# Mutating a helical minibinder against a Suppressor of fused-like protein

The target was a Suppressor of fused-like domain-containing protein from Sphingomonadaceae, or possibly one domain of it.

Target sequence: MSELPTDFDVVVFPHHGERDIWTYATVGMAQPGDDAPIELHLFSPDRSDAIVEILYAVVHYHRTGTRLGLGDSVNFGRPWLSGATCDHGLISLPYLDGPELEIGTIGINTVHFYWLVPITAAEKAYKARHGLEALETRFEEGGLDYCNPARPSMV

Starting 80-residue minibinder: SLLTERQVMGLLIFIIAQKANIKNATAPGYEEDKEYYLERLEELAEEIETGESELTFEEARELANEIYNEAIEAYDEAAQ

Here is the predicted structure of the unmutated complex.
Amino acid sequence: MSELPTDFDVVVFPHHGERDIWTYATVGMAQPGDDAPIELHLFSPDRSDAIVEILYAVVHYHRTGTRLGLGDSVNFGRPWLSGATCDHGLISLPYLDGPELEIGTIGINTVHFYWLVPITAAEKAYKARHGLEALETRFEEGGLDYCNPARPSMV
Amino acid sequence: SLLTERQVMGLLIFIIAQKANIKNATAPGYEEDKEYYLERLEELAEEIETGESELTFEEARELANEIYNEAIEAYDEAAQ
């Protein structure tokens, strides 16, 4: 947090029209001058500071480490929540089953709003071996529970 | 404009996220309210983007939140 811009924030939207689901969205992951500006969002039935901390950590990595984009995964080194099976995040298109954010236009820049989806270490390894499309097919066929970081692995 | 380029970008991103959340809210009898509140947020975003807004960053953030909260209150009433 101390290493992020002071105007960076994670905003939490209660009750967005689905069953007691909170939307967590980054504001300020994208910066003027980025070649491919992105922001992240995710959905959870839990109102938890741990989720906010994950987003801060991912954005910090993006701004100070390796630039992230669509299809990339991030190893958190710990579960999303205490006892959760998922300990990685996948930057995914909003076309998986679930709510969407629109692609934004800011001046001449297009900012892409992607999901940060909970995935397991096994799913990250499956993606590395078989590719993103193969993983997404498994998710589609199995009906991914995108809000549940404690879900069983689908690989 | 009282806003820096970074502040404008951040406010527009914030408003886009709010609009997306309102768009996803679906209930019988909410559609006219939905259109109204989306238009109010779009008007604010346009004033910010064009530099016509005289609001500070905090004032713009507060106004966006007021519009958003009204939209959600209207949704909650429609969804009862």

The site combined a largely hydrophobic patch of target strands, including V11, F13, V27, I106 and F113, with loops carrying D7, H16, Q31 and P32. The binder's first helix lay across this patch, while its third reached target D9, F13 and G17. All structures and outcomes here were computed, and none was measured at the bench.

## Trial 1: R6→F

With R6→F, in the first helix, the modelled interface deteriorated sharply. Arginine had formed a salt bridge with target D7, hydrogen-bonded to target Q31 and rested against target P5 and P32. The variant could not be placed reliably, so one can only infer that a rigid aromatic ring suited this partly polar edge poorly.

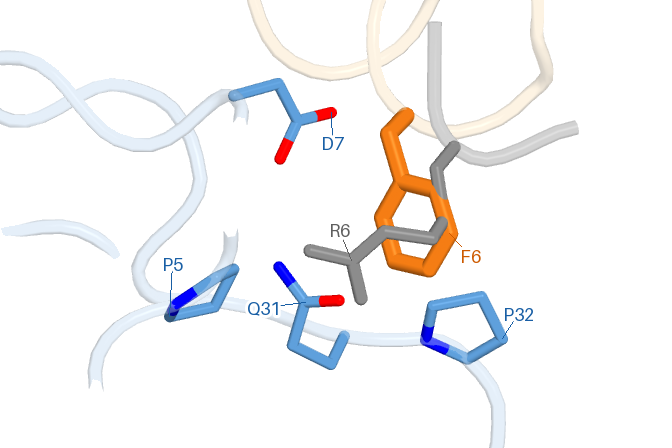
R6→F near target P5, D7, Q31 and P32, with the old side chain gray, the new one orange and target residues blue. The close-ups each come from a single predicted structure, whose polar contacts are dashed; the text goes by what most predictions agree on, which may be fewer bonds.

## Trial 2: I13→R

I13→R also caused a large deterioration. Isoleucine, midway along the first helix, had nestled among target V27, E39, I106 and F113. No trustworthy arrangement emerged for the variant. Burying a long, charged side chain was probably too costly, even with a glutamate nearby.

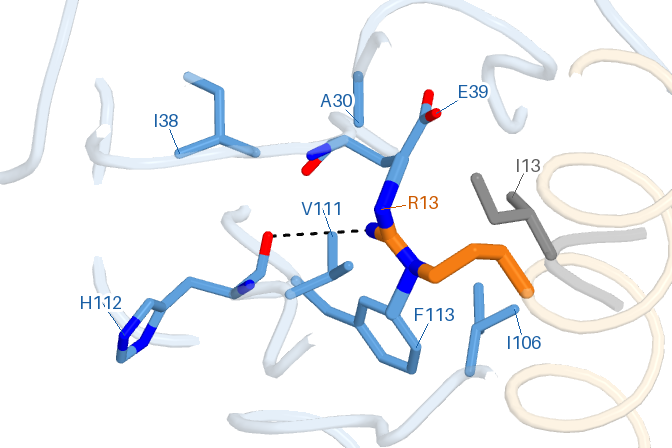
I13→R among target E39, I106, V111 and F113.

## Trial 3: R61→Y

The modelled interface deteriorated greatly after R61→Y. From the third helix, arginine had made a salt bridge with target D9, which neutral tyrosine cannot do. That loss was a plausible cause, although the variant's position on the target was uncertain.

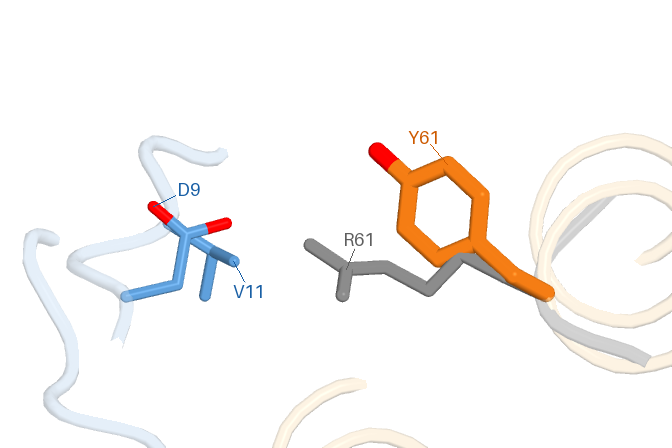
R61→Y near target D9 and V11, with the variant laid onto the earlier design's pose.

## Trial 4: G10→S

G10→S improved the modelled interface greatly and entered the working design. Glycine had only grazed target V27, and serine lightly brushed both target V27 and D7. Such faint contacts hardly explained the gain. Serine may have steadied the first helix, since glycine leaves a backbone unusually flexible, or begun to fill a gap.

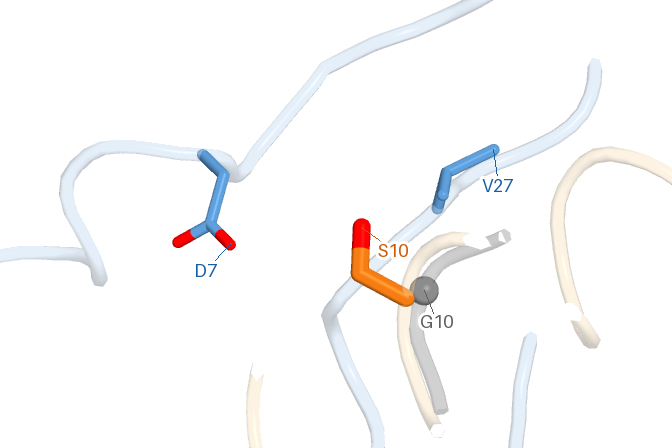
G10→S beside target D7 and V27.

## Trial 5: N21→L

A steep deterioration followed N21→L, near the end of the first helix. Asparagine had leaned on target F13. Leucine kept that contact and added target T23, while binder F14 also reached target F13. However, binder Y75 lost its hydrogen bond to the backbone of target G17. The extra nonpolar contact may have come at the expense of the fit against that loop.

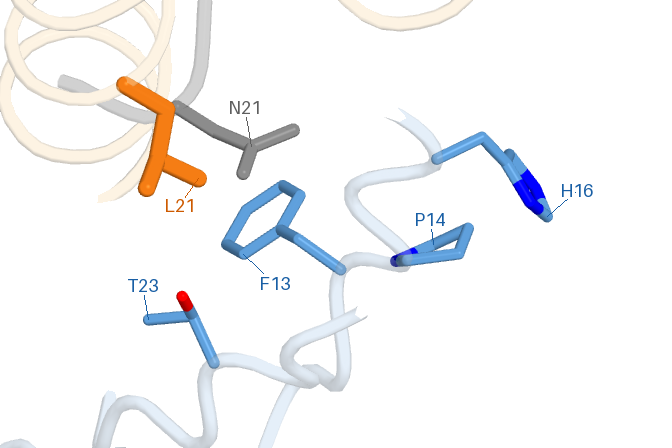
N21→L near target F13, P14, H16 and T23.

## Trial 6: N21→Q

With N21→Q, the modelled interface improved, and glutamine joined S10 in the working design. It lay against target F13 just as asparagine had, so the contacts left the gain unexplained. Glutamine keeps the amide on a longer arm, which perhaps fitted this edge of the patch more comfortably.

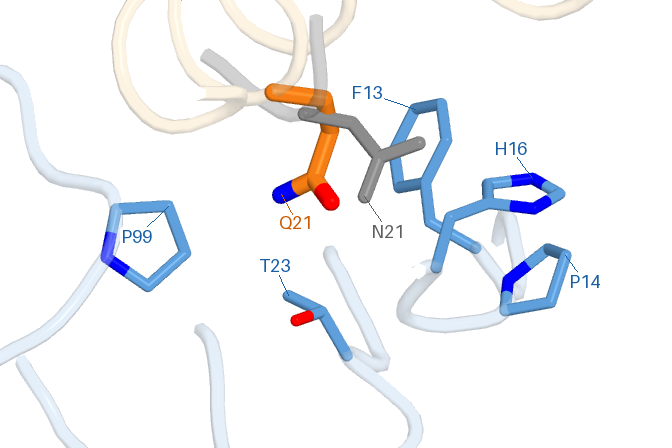
N21→Q near target F13, H16, T23 and P99.

## Trial 7: S10→N

S10→N brought an improvement and was carried forward with Q21. Where serine had merely skimmed the surface, asparagine hydrogen-bonded to the backbone of target D7, a likely source of the gain. Farther away, binder A25 met target H16 and binder Y75 hydrogen-bonded to that histidine's backbone, while binder R6 left target P32.

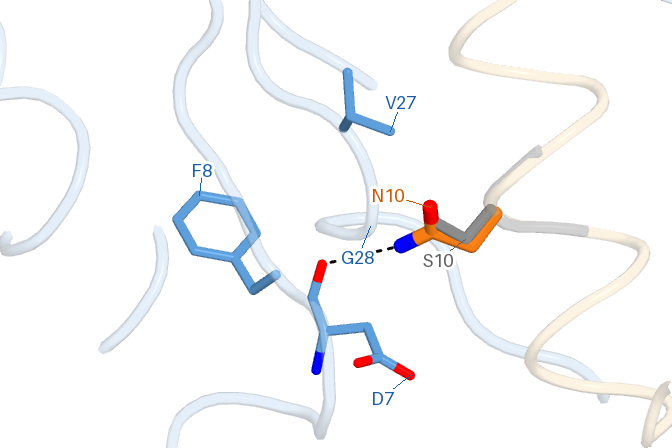
S10→N beside target D7, F8, V27 and G28.

## Trial 8: I13→F

After I13→F, the modelled interface deteriorated severely. The ring kept contact with target E39 and F113 but exchanged target V27 and I106 for V111. Binder R6 regained target P32, and binder A25 lost target H16. Hydrophobicity alone seemed insufficient here: the pocket apparently preferred isoleucine's compact, branched shape.

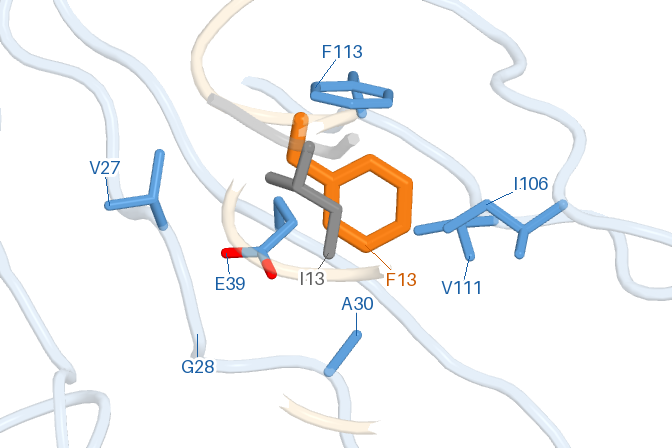
I13→F among target V27, E39, I106, V111 and F113.

## Trial 9: I13→H

I13→H likewise produced a large deterioration. Histidine hydrogen-bonded to target E39 and touched target V111, but gave up target V27, I106 and F113. Binder R6 and N10 gained contacts, whereas binder A25, F57 and Y75 lost some. The new hydrogen bonds probably could not repay the loss of central hydrophobic packing.

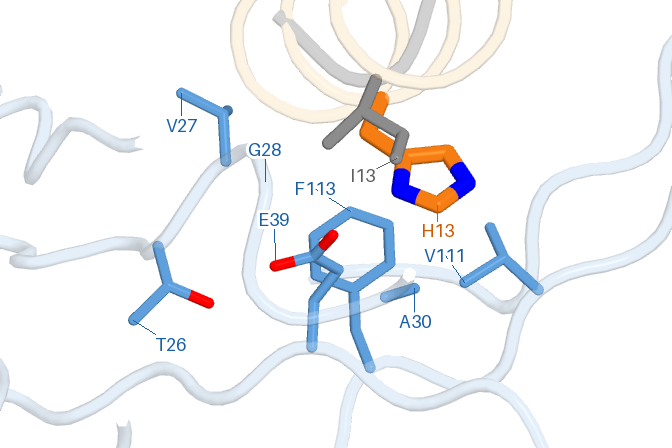
I13→H among target V27, E39, V111 and F113.

## Trial 10: E5→Q

E5→Q left the modelled interface essentially unchanged and was not kept. Both side chains rested on target P32 from the start of the first helix, suggesting that the charge mattered little. Binder A25's contact and Y75's hydrogen bond with target H16 disappeared at no evident cost.

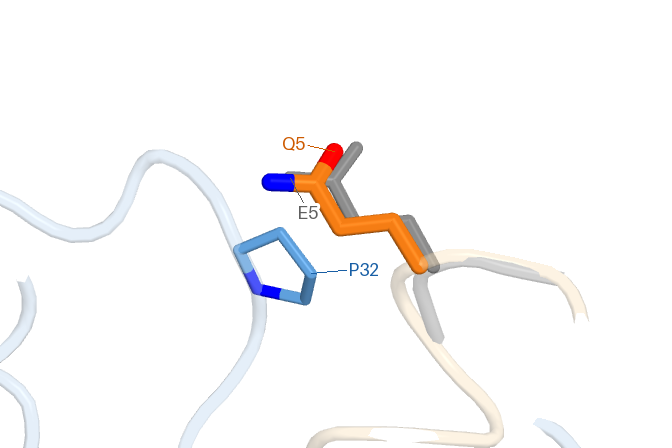
E5→Q beside target P32.

## Trial 11: R6→S

The modelled interface held steady with R6→S, so arginine stayed. In the working design, R6 engaged target Q31 but no longer formed its original salt bridge. Serine preserved the hydrogen bond to target Q31 and touched target P32. Binder N10 gained a hydrogen bond to the target's V27 backbone as binder Y75 lost its own. Set beside R6→F, this suggested that a small polar residue was easier to accommodate than a ring, although the backgrounds differed.

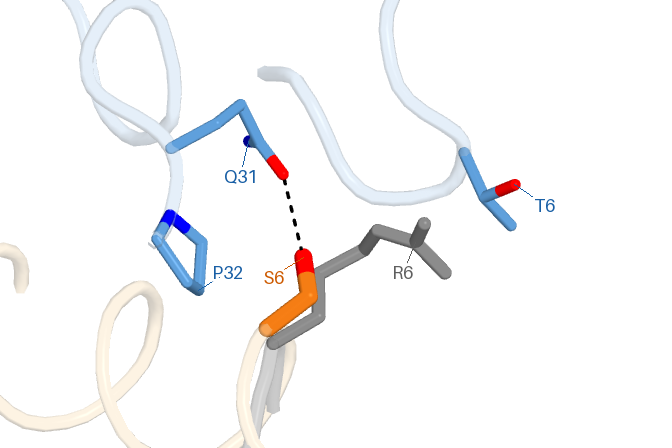
R6→S near target T6, Q31 and P32.

## Trial 12: F14→L

F14→L made no appreciable difference and was set aside. The smaller side chain retained target V27 but lost target V11. Binder Y75's hydrogen bond shifted from the backbone of target H16 to that of G17. The salt bridge between binder R61 and target D9 also vanished, a warning that its loss might not fully explain R61→Y.

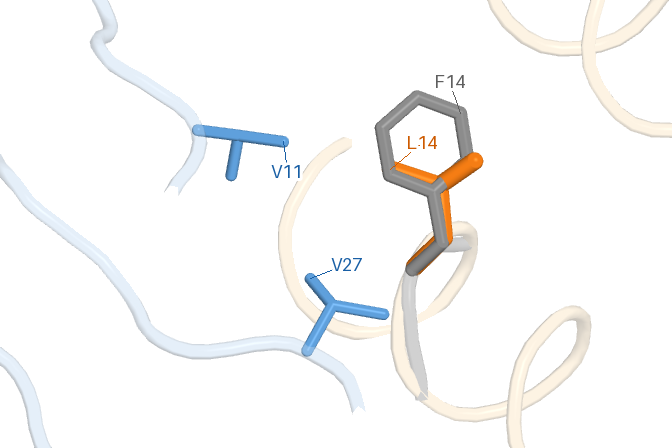
F14→L beside target V11 and V27.

## Trial 13: E5→D

Neither improvement nor deterioration followed E5→D, and glutamate remained. The shorter aspartate scarcely reached target P32, and the same links to target H16 lapsed as with E5→Q. Close packing on this proline therefore appeared dispensable at position 5.

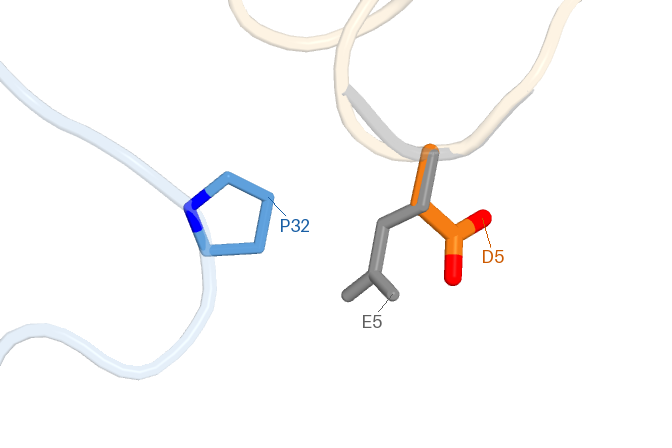
E5→D beside target P32.

## Trial 14: A17→M

A17→M left the modelled interface about level and was not adopted. Alanine had touched only target F13, whereas methionine also stretched from the first helix to target A25, H41, L101 and F113. There was evidently room, but the cost of immobilizing a flexible side chain may have offset the added packing.

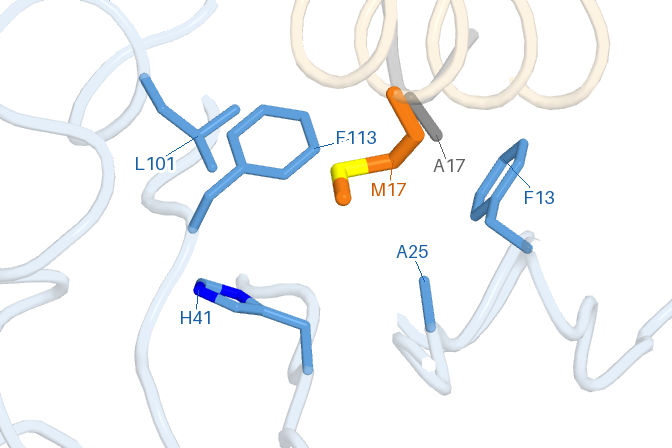
A17→M among target F13, A25, H41, L101 and F113.

## Trial 15: Q21→L

The modelled interface deteriorated with Q21→L. By now glutamine lay against target F13 and T23, with its own backbone hydrogen-bonded to target H16. Leucine kept the packing but lost that bond, and binder A25 also parted from the histidine. Both leucine trials thus disturbed contacts with the same target loop, hinting that an amide here helped to seat the binder against it.

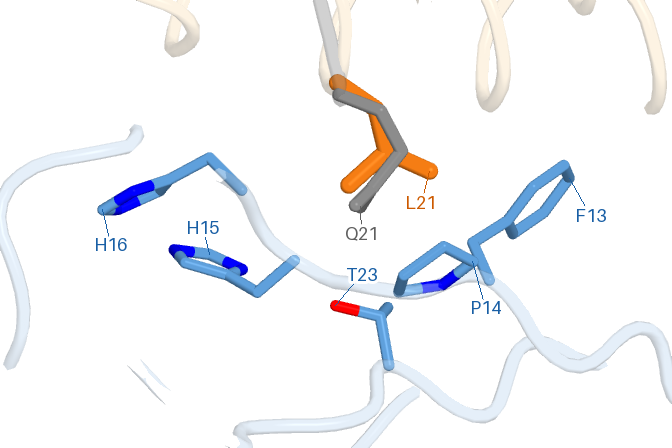
Q21→L near target F13, H15, H16 and T23.

## Trial 16: K23→W

With K23→W, the modelled interface fared much as before, and lysine was retained. Lysine, late in the first helix, had lacked a consistent partner, while tryptophan reached target L101. Binder N24 gained a hydrogen bond to target D97, and binder Y75's bond moved to the backbone of target G17. These peripheral additions brought no clear predicted benefit.

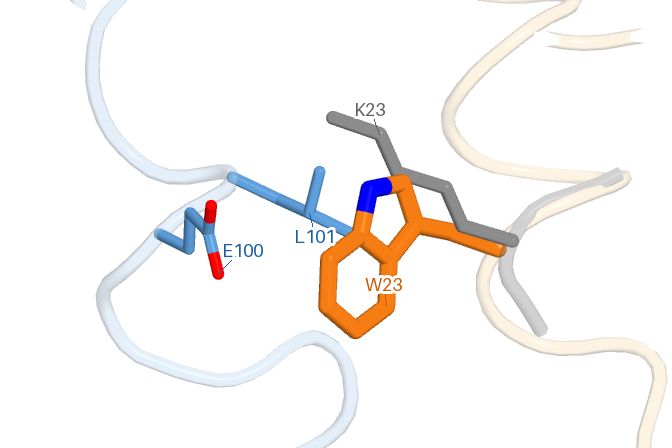
K23→W beside target E100 and L101.

## Trial 17: I22→L

I22→L had no notable effect on the modelled interface and was not carried forward. Neither side chain made lasting contact with the target, as fitted a conservative swap away from the binding face. Binder Y75's hydrogen bond to the backbone of target H16 again lapsed without apparent harm.

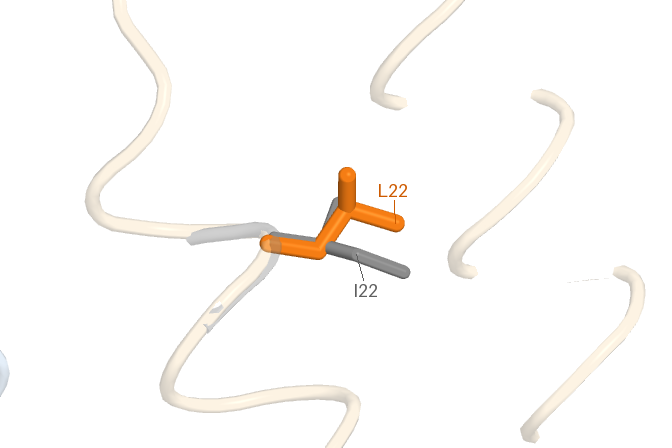
I22→L, with no target residue close enough to be drawn.

## The final design: G10→N and N21→Q

The best design was the one reached in trial 7. Its modelled interface was confidently predicted and greatly improved over the start.

Final sequence: SLLTERQVMNLLIFIIAQKAQIKNATAPGYEEDKEYYLERLEELAEEIETGESELTFEEARELANEIYNEAIEAYDEAAQ

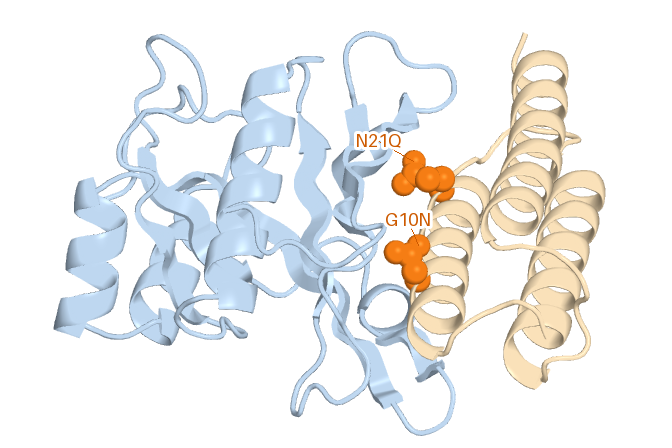
The final complex, with the target pale blue, the binder pale orange and the mutated side chains N10 and Q21 as orange spheres.

## What this target wants from a binder

The predictions favored a helix with a hydrophobic center and polar flanks. Binder M9, L12, I13, F14 and I16 covered the patch around target V27, I106 and F113, while binder A17, Q18, Q21 and Y68 gathered around target F13. Position 13 called for compact, branched isoleucine over charged or aromatic replacements.

On the flanks, the predictions preferred asparagine at position 10, where it reached the backbone of target D7, and glutamine at position 21, beside target H16. They also favored keeping arginine at position 61, opposite target D9. They argued against phenylalanine at 6, glycine at 10, leucine at 21 and tyrosine at 61.

Positions 5, 14, 17, 22 and 23 tolerated the mutations tried, and position 6 accepted serine. Larger hydrophobic residues at 17 and 23 added contacts without a clear gain in predicted binding, suggesting that this site rewarded matching shape and polarity more than extra coverage.